# Designing a minibinder for a DUF4180 protein

The target is a DUF4180 domain-containing protein from Burkholderiaceae.

Target sequence: MDYRLTLIGSHRVLIQSECASPVKQEHDALDLIMLARRHRADYLVVRAQSLHHEFYRLDSGFAGAFLQKLMNYGIRIAVVGNIDEWLARSNAFREFVLESNSGKSVWFIATEQDLMSKLSA

Starting binder sequence: EVEELLRELGARFPENRILFRAGARGLLGRRLPESEEEIEAFVARVSRIFDPELVAAIAELLRRYLERRRRRR

Modelled complex:
């Protein structure tokens, strides 16, 4: 099973398994939306390494298109894992991560433990 | 220039601030389009990414900035 439903605090969270298929294209968001709606999940958790490298290159348009789709359906997303390489390569991406983390729709979080703490608060 | 655009879009659509950074900021580079032709090319690119309401707002602001720049001459 590529994703499992977990209850964390008041949230129904759909968490990507370690064996899950990678997110290869921005329109893969549509499949994730359908799955989240089936489980009545309001939060999606993906591993940073499962996202195609184009997600981290903002000039590719991948992140914008992918996130626009999720936001249209009210699905929030947390990306869990090490993204230091991408933060070092681009000021625009660093600025995007900082803005994202100050809000509630998109989070970039280093570990699953930090994620659990953030969602339980 | 680019940051001013992002601030105006974020003020108009507060819930979409991160989308403007993810999509528009990433595609713009360091400067705004300097001609109607460049604006149309950029609008075509963002139309494949954003909903029409957001695209319209981006186009409106870019054309306004172009007119301001031309009048300073």
């Amino acid at each position: 099973m590529d994703y499992r439903l977990t209850l964390i605090g008041s949230h129904r969270v759909l968490i990507q398994s370690e064996c899950a298929s990678p997110v290869k294209q921005e329109h893969d968001a549509l499949d994730l939306i359908m799955l989240a709606r089936r489980h009545r999940a309001d939060y999606l958790v993906v591993r940073a390494q499962s996202l195609h490298h184009e997600f981290y290159r903002l000039d590719s348009g991948f992140a914008g298109a992918f996130l626009q789709k999720l936001m249209n359906y009210g699905i929030r997303i947390a990306v869990v894992g090490n993204i230091d390489e991408w933060l070092a390569r681009s000021n625009a991406f660093r600025e995007f991560v900082l803005e994202s983390n100050s809000g509630k729709s998109v989070w970039f979080i280093a570990t699953e433990q930090d994620l659990m703490s953030k969602l339980s608060a | 220039e680019v940051e001013e655009l992002l601030r105006e879009l974020g003020a108009r659509f507060p819930e979409n601030r991160i989308l403007f950074r993810a999509g528009a900021r990433g595609l713009l580079g360091r400067r705004l389009p300097e001609s109607e032709e460049e604006i149309e090319a950029f609008v075509a690119r963002v139309s494949r990414i954003f909903d029409p309401e957001l695209v319209a707002a981006i186009a409106e602001l870019l054309r306004r900035y172009l007119e301001r720049r031309r009048r300073r001459r």

Every structure and every change in binding described here is predicted, not measured.

## Trial 1

Does L19V+G23I+I49R improve binding over the starting design? Yes, the predicted improvement is large.

In the binder's third helix, Ile49 rests against target Gly64 and Ala65. Arg49 instead forms a salt bridge with target Glu26, hydrogen-bonds to the backbone of Ser60, lies against Gly61 and makes a backbone hydrogen bond with Gln68. In the binder's second helix, Val19 keeps leucine's contacts with target Leu67 and Gln68 but loses Met71, while Ile23 makes no lasting contact. Salt bridges to target Glu95 and Glu99 also rearrange, with binder Arg25 joining in and Arg17 dropping out.

Arg49's reach and charge plausibly explain the gain, though the substitutions are not tested separately. All three carry forward as the running best.

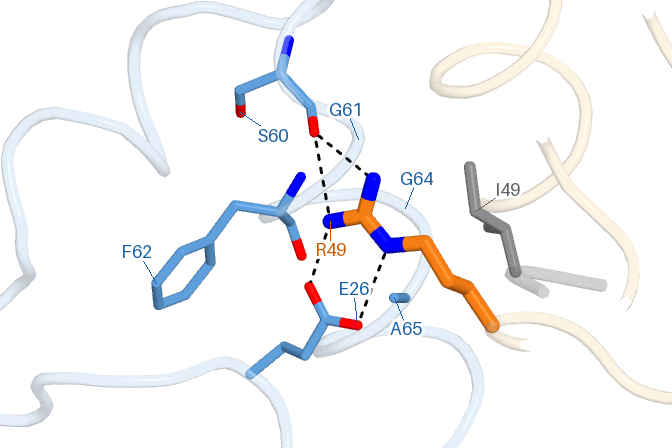
I49R is shown near target Glu26, Ser60 and Gly61, with the old side chain gray, the new one orange and target residues blue. Only one of the repeated predictions is pictured each time, with dashes for its possible hydrogen bonds; the discussion ignores those that don't recur across predictions.

## Trial 2

Before N16P+G26N+L27Y goes on an order sheet, does it hurt binding? Yes, predicted binding suffers badly.

In the running best, binder Asn16 grazes target Met71 and Asn72, binder Gly26 brushes Leu58 and Asp59, and binder Leu27 leans on Asp59 and Gly61. The variant cannot be placed reliably on the target, so its contacts are unknown. Proline may distort the loop, or the larger side chains may crowd the end of the second helix. None is kept.

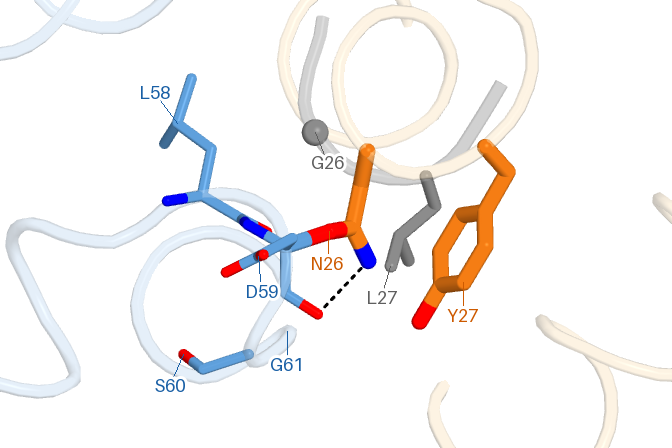
G26N+L27Y is shown beside target Leu58, Asp59, Ser60 and Gly61.

## Trial 3

Relative to the running best, would D51V+L54K be expected to raise or lower binding? Lower it, most likely, and by a lot.

Binder Asp51, in the loop before the fourth helix, touches target Gln68, shares a backbone hydrogen bond with it and hydrogen-bonds to Asn72. Binder Leu54 also lies against that glutamine. The variant has no dependable modelled complex and is set aside. Valine's side chain cannot hydrogen-bond, and lysine puts a charge in place of a nonpolar contact, so either could be responsible.

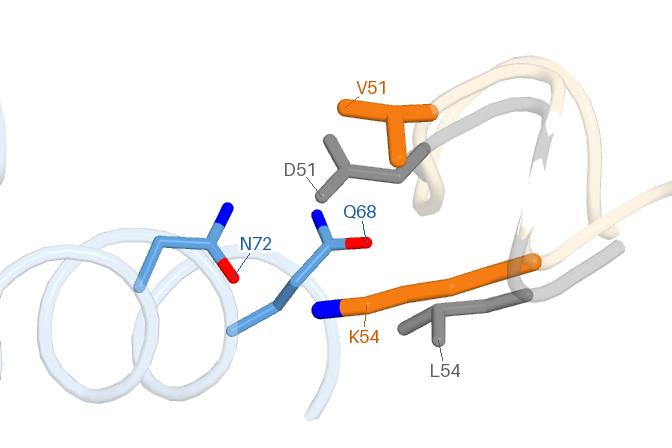
D51V+L54K is overlaid on the earlier design's pose near target Gln68 and Asn72.

## Trial 4

Does the R68E variant represent an improvement in binding? No, predicted binding is neither better nor worse.

Binder position 68, in the fourth helix, has no persistent contact with the target as arginine or glutamate, which probably explains why reversing its charge matters little. The running best keeps Arg68.

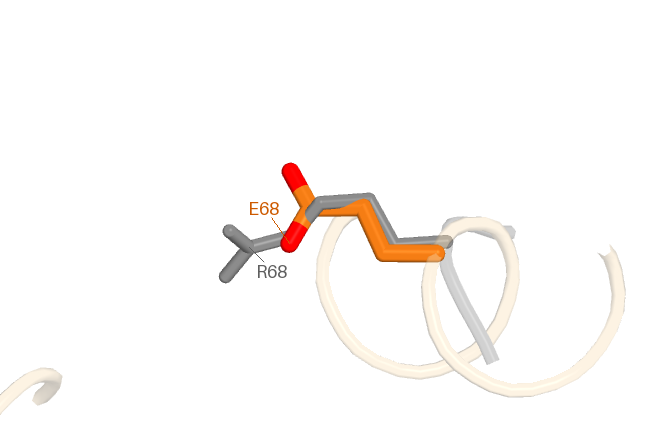
R68E is shown with no target residue close enough to draw.

## Trial 5

Would ordering V55S mean giving up some binding? Yes, the prediction is far worse.

Neither valine nor serine at this fourth-helix position engages the target steadily. Yet binder Arg25 loses its contact with target Phe96, and binder Arg49 loses its backbone hydrogen bond with target Gln68. Val55, which stays, may support the binder's fold in a way that a small polar residue cannot.

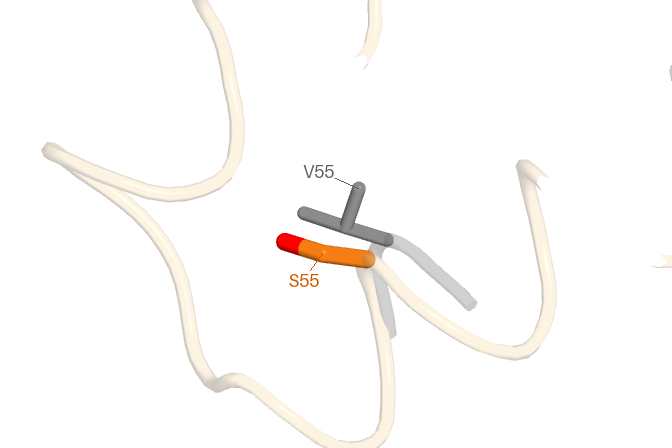
V55S is shown without target residues, as none lies near enough.

## Trial 6

Should R49Y+F50W+D51A raise or lower binding? Lower it sharply, according to the prediction.

These substitutions replace three consecutive interface residues. Between the binder's polar Arg49 and Asp51, Phe50 covers target Gly64, Ala65 and Gln68. No trustworthy arrangement emerges for the variant, and it is dropped. Tyrosine lacks the charge to pair with target Glu26, alanine has no side-chain group to bond with Asn72, and tryptophan may be too bulky. Their effects cannot be separated.

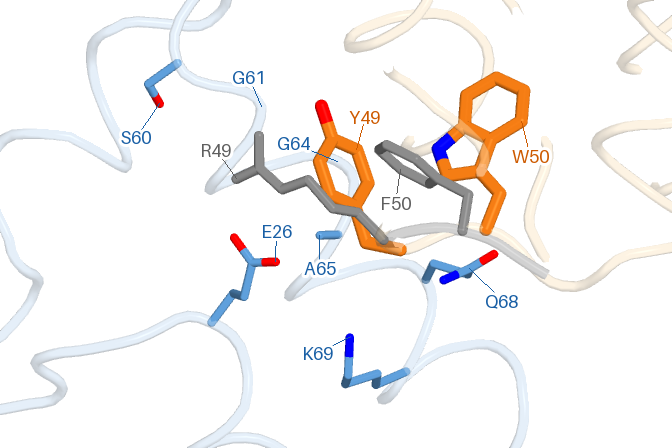
R49Y+F50W is overlaid on the earlier design's pose near target Glu26, Gly64, Ala65 and Gln68.

## Trial 7

Is G10A+R49I an improvement in binding? No, it is a large predicted regression.

Binder Gly10, in the first helix, has no regular target partner. Restoring Ile49 removes the charge that pairs with target Glu26, and the binder's placement becomes uncertain. Losing arginine is the likelier cause, although alanine could disturb the binder internally. The running best stands.

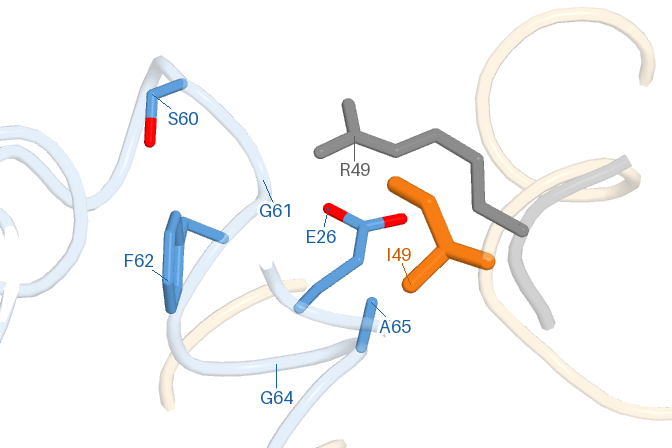
R49I is overlaid on the earlier design's pose near target Glu26, Ser60 and Gly61.

## Trial 8

Before ordering A22L+R25L+R49I, should we expect it to hurt binding? Yes, computed binding falls steeply.

On the binder's second helix, Ala22 and Arg25 both touch target Phe96, and Arg25 forms salt bridges with target Glu95 and Glu99. The variant finds no convincing fit and is discarded. Leu22 may crowd the target, while replacing both arginines removes charge pairing at two separate patches.

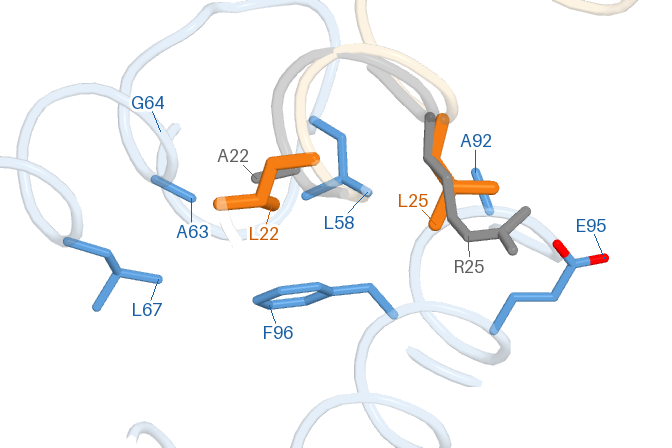
A22L+R25L is shown near target Leu58, Leu67, Glu95 and Phe96.

## Trial 9

Compared with the running best, is E15D+F50N+L54M likely to strengthen or weaken binding? It is predicted to weaken it greatly.

Binder Glu15 only skims target Met71, whereas binder Phe50 and Leu54 both press against target Gln68. The variant's contacts cannot be read reliably. Trading the broad ring over target Gly64 and Ala65 for a small polar amide is the most drastic substitution and a reasonable suspect. None carries forward.

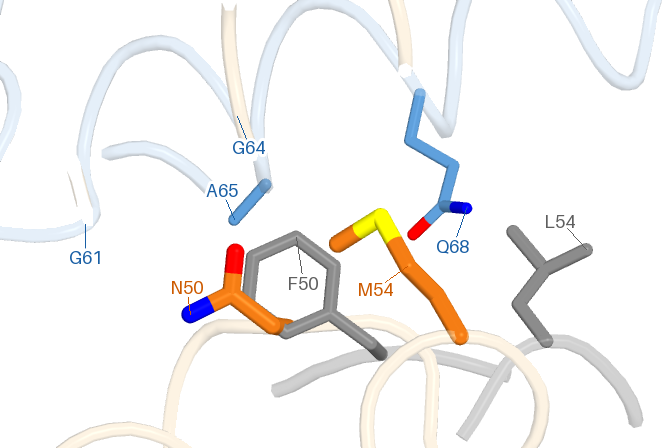
F50N+L54M is shown beside target Gly61, Gly64, Ala65 and Gln68.

## Trial 10

Does N16Q+L27I improve binding to the target? Yes, the prediction improves.

Asn16, in the binder's first loop, only just reaches target Met71 and Asn72. Glutamine is one methylene longer and hydrogen-bonds to Asn72. Meanwhile, binder Ile27 trades leucine's packing against target Asp59 and Gly61 for a faint touch on Leu58 and Gly61, and binder Arg25 slips off target Phe96. The new hydrogen bond may outweigh those losses, though neither substitution is isolated. Both enter the running best.

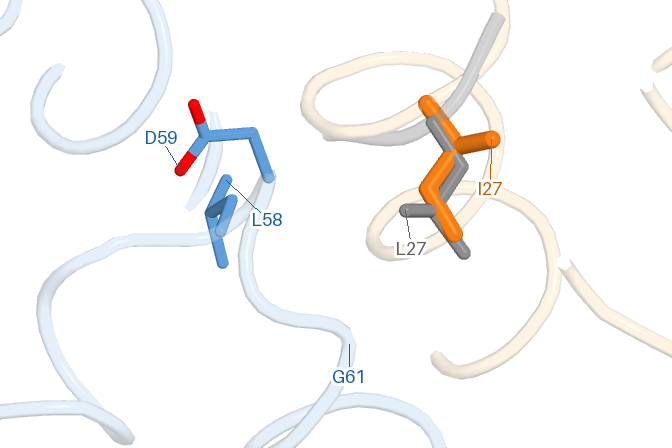
L27I is shown beside target Leu58, Asp59 and Gly61.

## Trial 11

If A41R goes into the order, does binding suffer? No, it is predicted to be essentially neutral.

Neither alanine nor arginine at this position in the binder's third helix holds a target contact. Extra positive charge seems to offer little without a partner, and Ala41 stays.

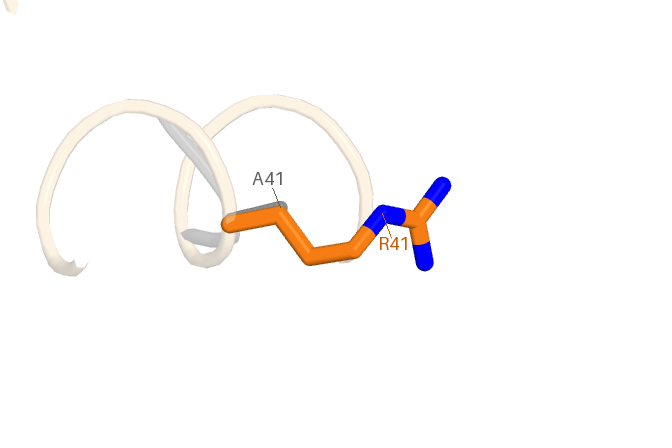
A41R is shown with no target residue within drawing range.

## Trial 12

Would Q16N+D51N be expected to raise or lower binding? Lower it considerably, the prediction says.

Binder Gln16 and Asp51 both hydrogen-bond to target Asn72, and with both replaced the complex is no longer modelled with confidence. Earlier designs accommodate Asn16, so suspicion falls on D51N, which keeps the shape but removes the charge and swaps a hydrogen-bond acceptor for a donor. The combination could also be to blame. Neither is adopted.

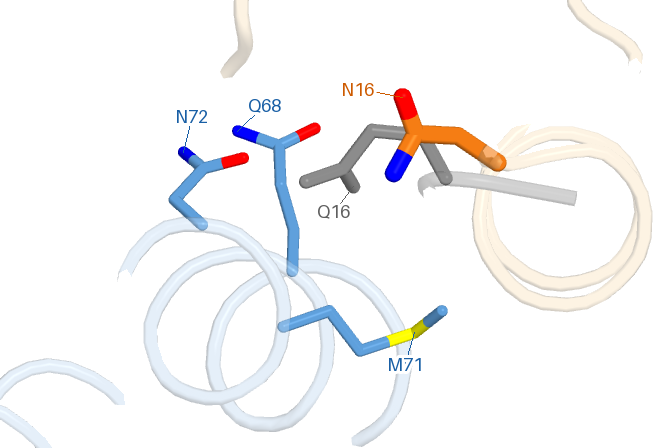
Q16N is shown near target Gln68, Met71 and Asn72.

## Trial 13

Does the R25Y variant represent an improvement in binding? Yes, a predicted improvement.

Binder Arg25 touches target Glu95 and forms salt bridges with it and Glu99. Tyrosine gives up both bridges but lies against target Glu95 and Phe96. Binder Arg30 now pairs with target Glu95, and binder Glu3 no longer sits near the like-charged target Glu99. The ring probably suits the aromatic surface while other arginines satisfy the acids. Tyr25 joins the running best.

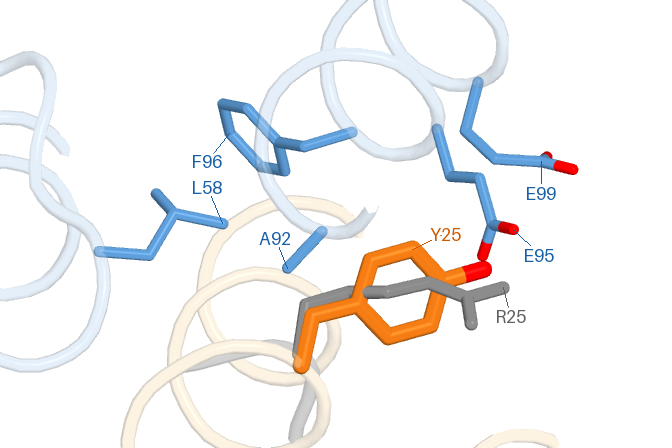
R25Y is shown near target Ala92, Glu95, Phe96 and Glu99.

## Trial 14

Before V19I+R49E+D51S is ordered, does it look harmful to binding? Yes, modelled binding suffers heavily.

Binder Val19 sits against target Leu67 and Gln68, and isoleucine adds only a little bulk. More worryingly, binder Glu49 would face target Glu26 with a like charge, and binder Ser51 may be too short to reach target Asn72. These remain inferences, since the variant has no reliable placement. The running best is unchanged.

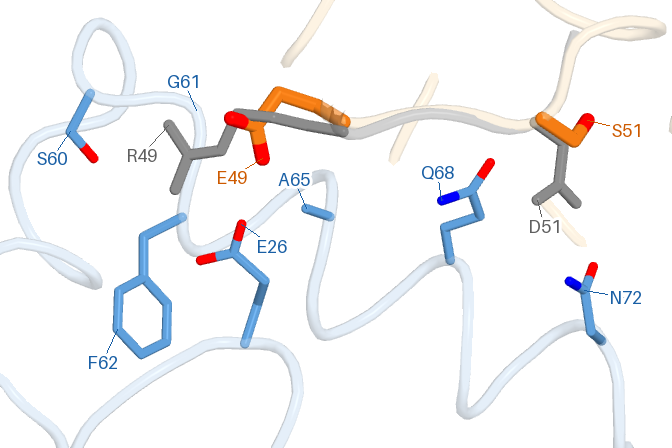
R49E+D51S is overlaid on the earlier design's pose near target Glu26, Ser60, Gln68 and Asn72.

## Trial 15

Relative to the running best, would I18F+A22Y raise or lower binding? A large drop is predicted.

Binder Ile18 nestles among target Met71, Phe96, Ser100 and Val106. Phenylalanine keeps the first two but shifts toward Gly64 and Leu67. Binder Tyr22 extends beyond alanine's contact with target Phe96 to Leu58, Gly61, Ala63 and Gly64, hydrogen-bonding to the Leu58 backbone.

New salt bridges appear elsewhere, but binder Gln16 loses its bond to target Asn72, binder Val19 leaves target Leu67, and binder Arg21 stops resting against target Glu99. The two rings may wedge the second helix out of position despite their added contacts. Neither is kept.

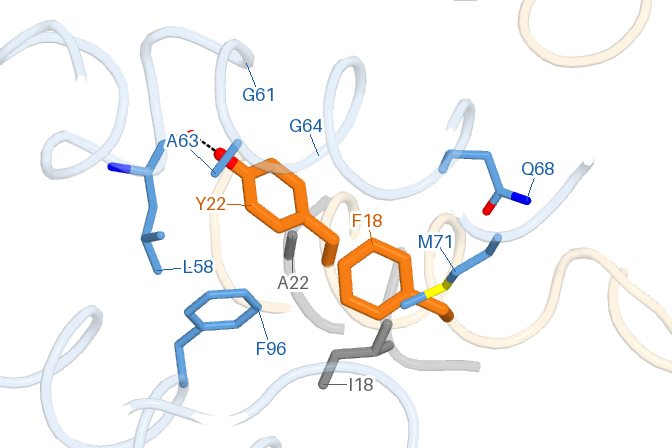
I18F+A22Y is shown among target Leu58, Gly64, Met71 and Phe96.

## Trial 16

Is I18Y an improvement in binding? No, it is a predicted regression.

Binder Tyr18 keeps target Ser100 and Val106 and adds Ser105, but loses isoleucine's contacts with Met71 and Phe96. The salt bridge from binder Arg21 to target Glu99 also disappears. A long ring with a polar tip apparently fits this largely nonpolar patch less well, so Ile18 remains.

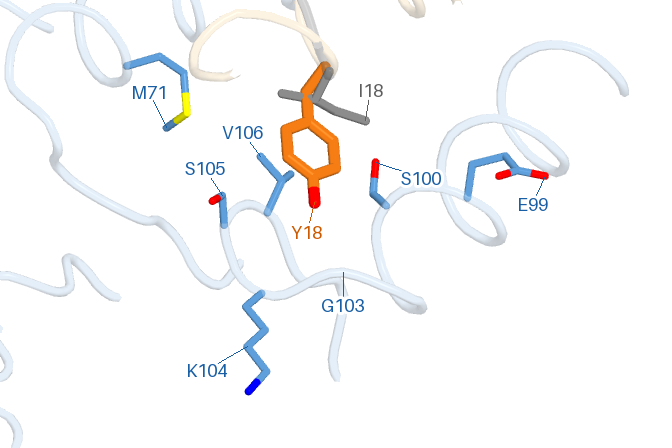
I18Y is shown near target Met71, Glu99, Ser100, Ser105 and Val106.

## Trial 17

Would putting V19L+Y25R+R49I on the order sheet cost binding? Yes, the expected loss is large.

Each substitution restores a starting residue. The binder gives up the Tyr25 ring against target Phe96 and the Arg49 charge beside target Glu26, while enlarging the side chain next to target Leu67 and Gln68. Those losses fit earlier trials, though the contacts do not explain why familiar residues now leave the docking uncertain. The variant is dropped.

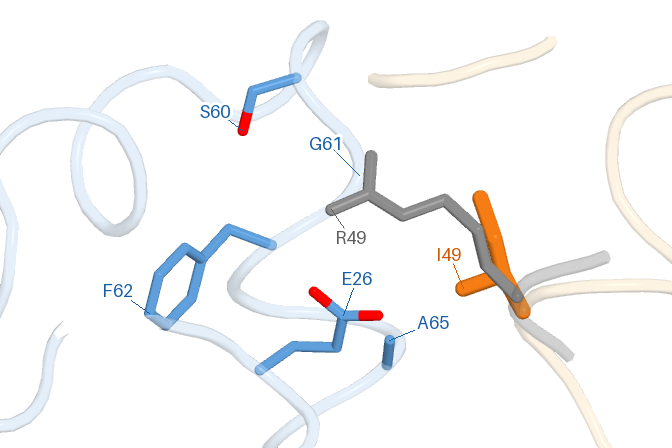
R49I is shown near target Glu26, Ser60, Gly61 and Ala65.

## Trial 18

Is E15D+Q16W expected to raise or lower binding? Lower it, most likely, and substantially.

Binder Asp15 grazes target Met71 just as glutamate does. Binder Trp16 spreads over target Gln68, Met71 and Asn72 but lacks glutamine's hydrogen bond. Binder Val19 loses target Leu67, and binder Tyr25 loses target Glu95 and Phe96. Although binder Arg17 gains a salt bridge with target Glu99, binder Glu3 approaches the like-charged target Glu95. The bulky indole may lever the second helix away. Neither substitution is retained.

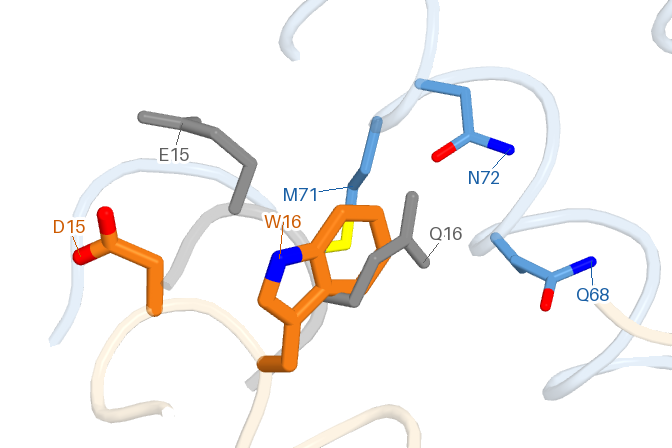
E15D+Q16W is shown beside target Gln68, Met71 and Asn72.

## What this target wants from a binder

The best design overall carries N16Q+V19's parent substitution L19V, together with G23I+R25Y+L27I+I49R, and is predicted to bind far better than the start, with a confidently modelled interface.

Final binder sequence: EVEELLRELGARFPEQRIVFRAIAYGILGRRLPESEEEIEAFVARVSRRFDPELVAAIAELLRRYLERRRRRR

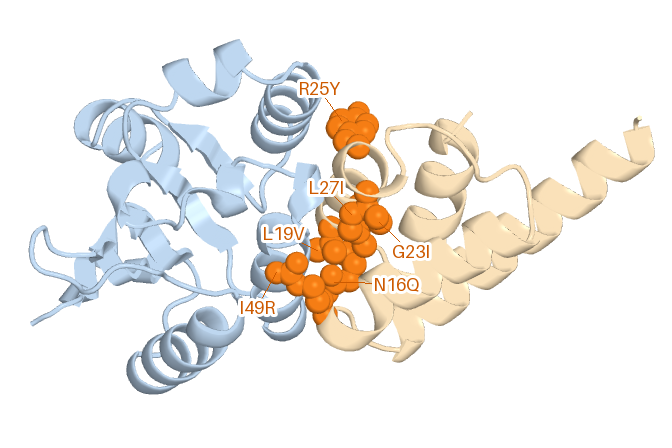
The final complex is shown with the target pale blue, the binder pale orange and side chains that differ from the start as orange spheres.

Along the binder's second helix, the predictions favor compact nonpolar side chains, Ile18, Val19 and Ala22, against the target patch formed by Leu67, Met71, Phe96 and Val106. An aromatic Tyr25 on the binder suits target Phe96, while binder Arg21 and Arg30 pair with target Glu99 and Glu95.

They also favor well-placed polar groups: a long, positive Arg49 on the binder for target Glu26 and the Ser60 backbone, and binder Gln16 and Asp51 as hydrogen-bond partners for target Asn72. Binder Phe50 and Leu54 supply nonpolar surface around target Gln68. These positions change only in combinations, so their individual importance is inferred.

The predictions argue against bulky rings at binder positions 16, 18 and 22, with only 18 tested alone, and against disturbing the binder's Arg49–Phe50–Asp51 stretch. Away from the interface, charge changes at binder positions 41 and 68 make little difference, but position 55 is best left nonpolar, probably to support the residues that do meet the target.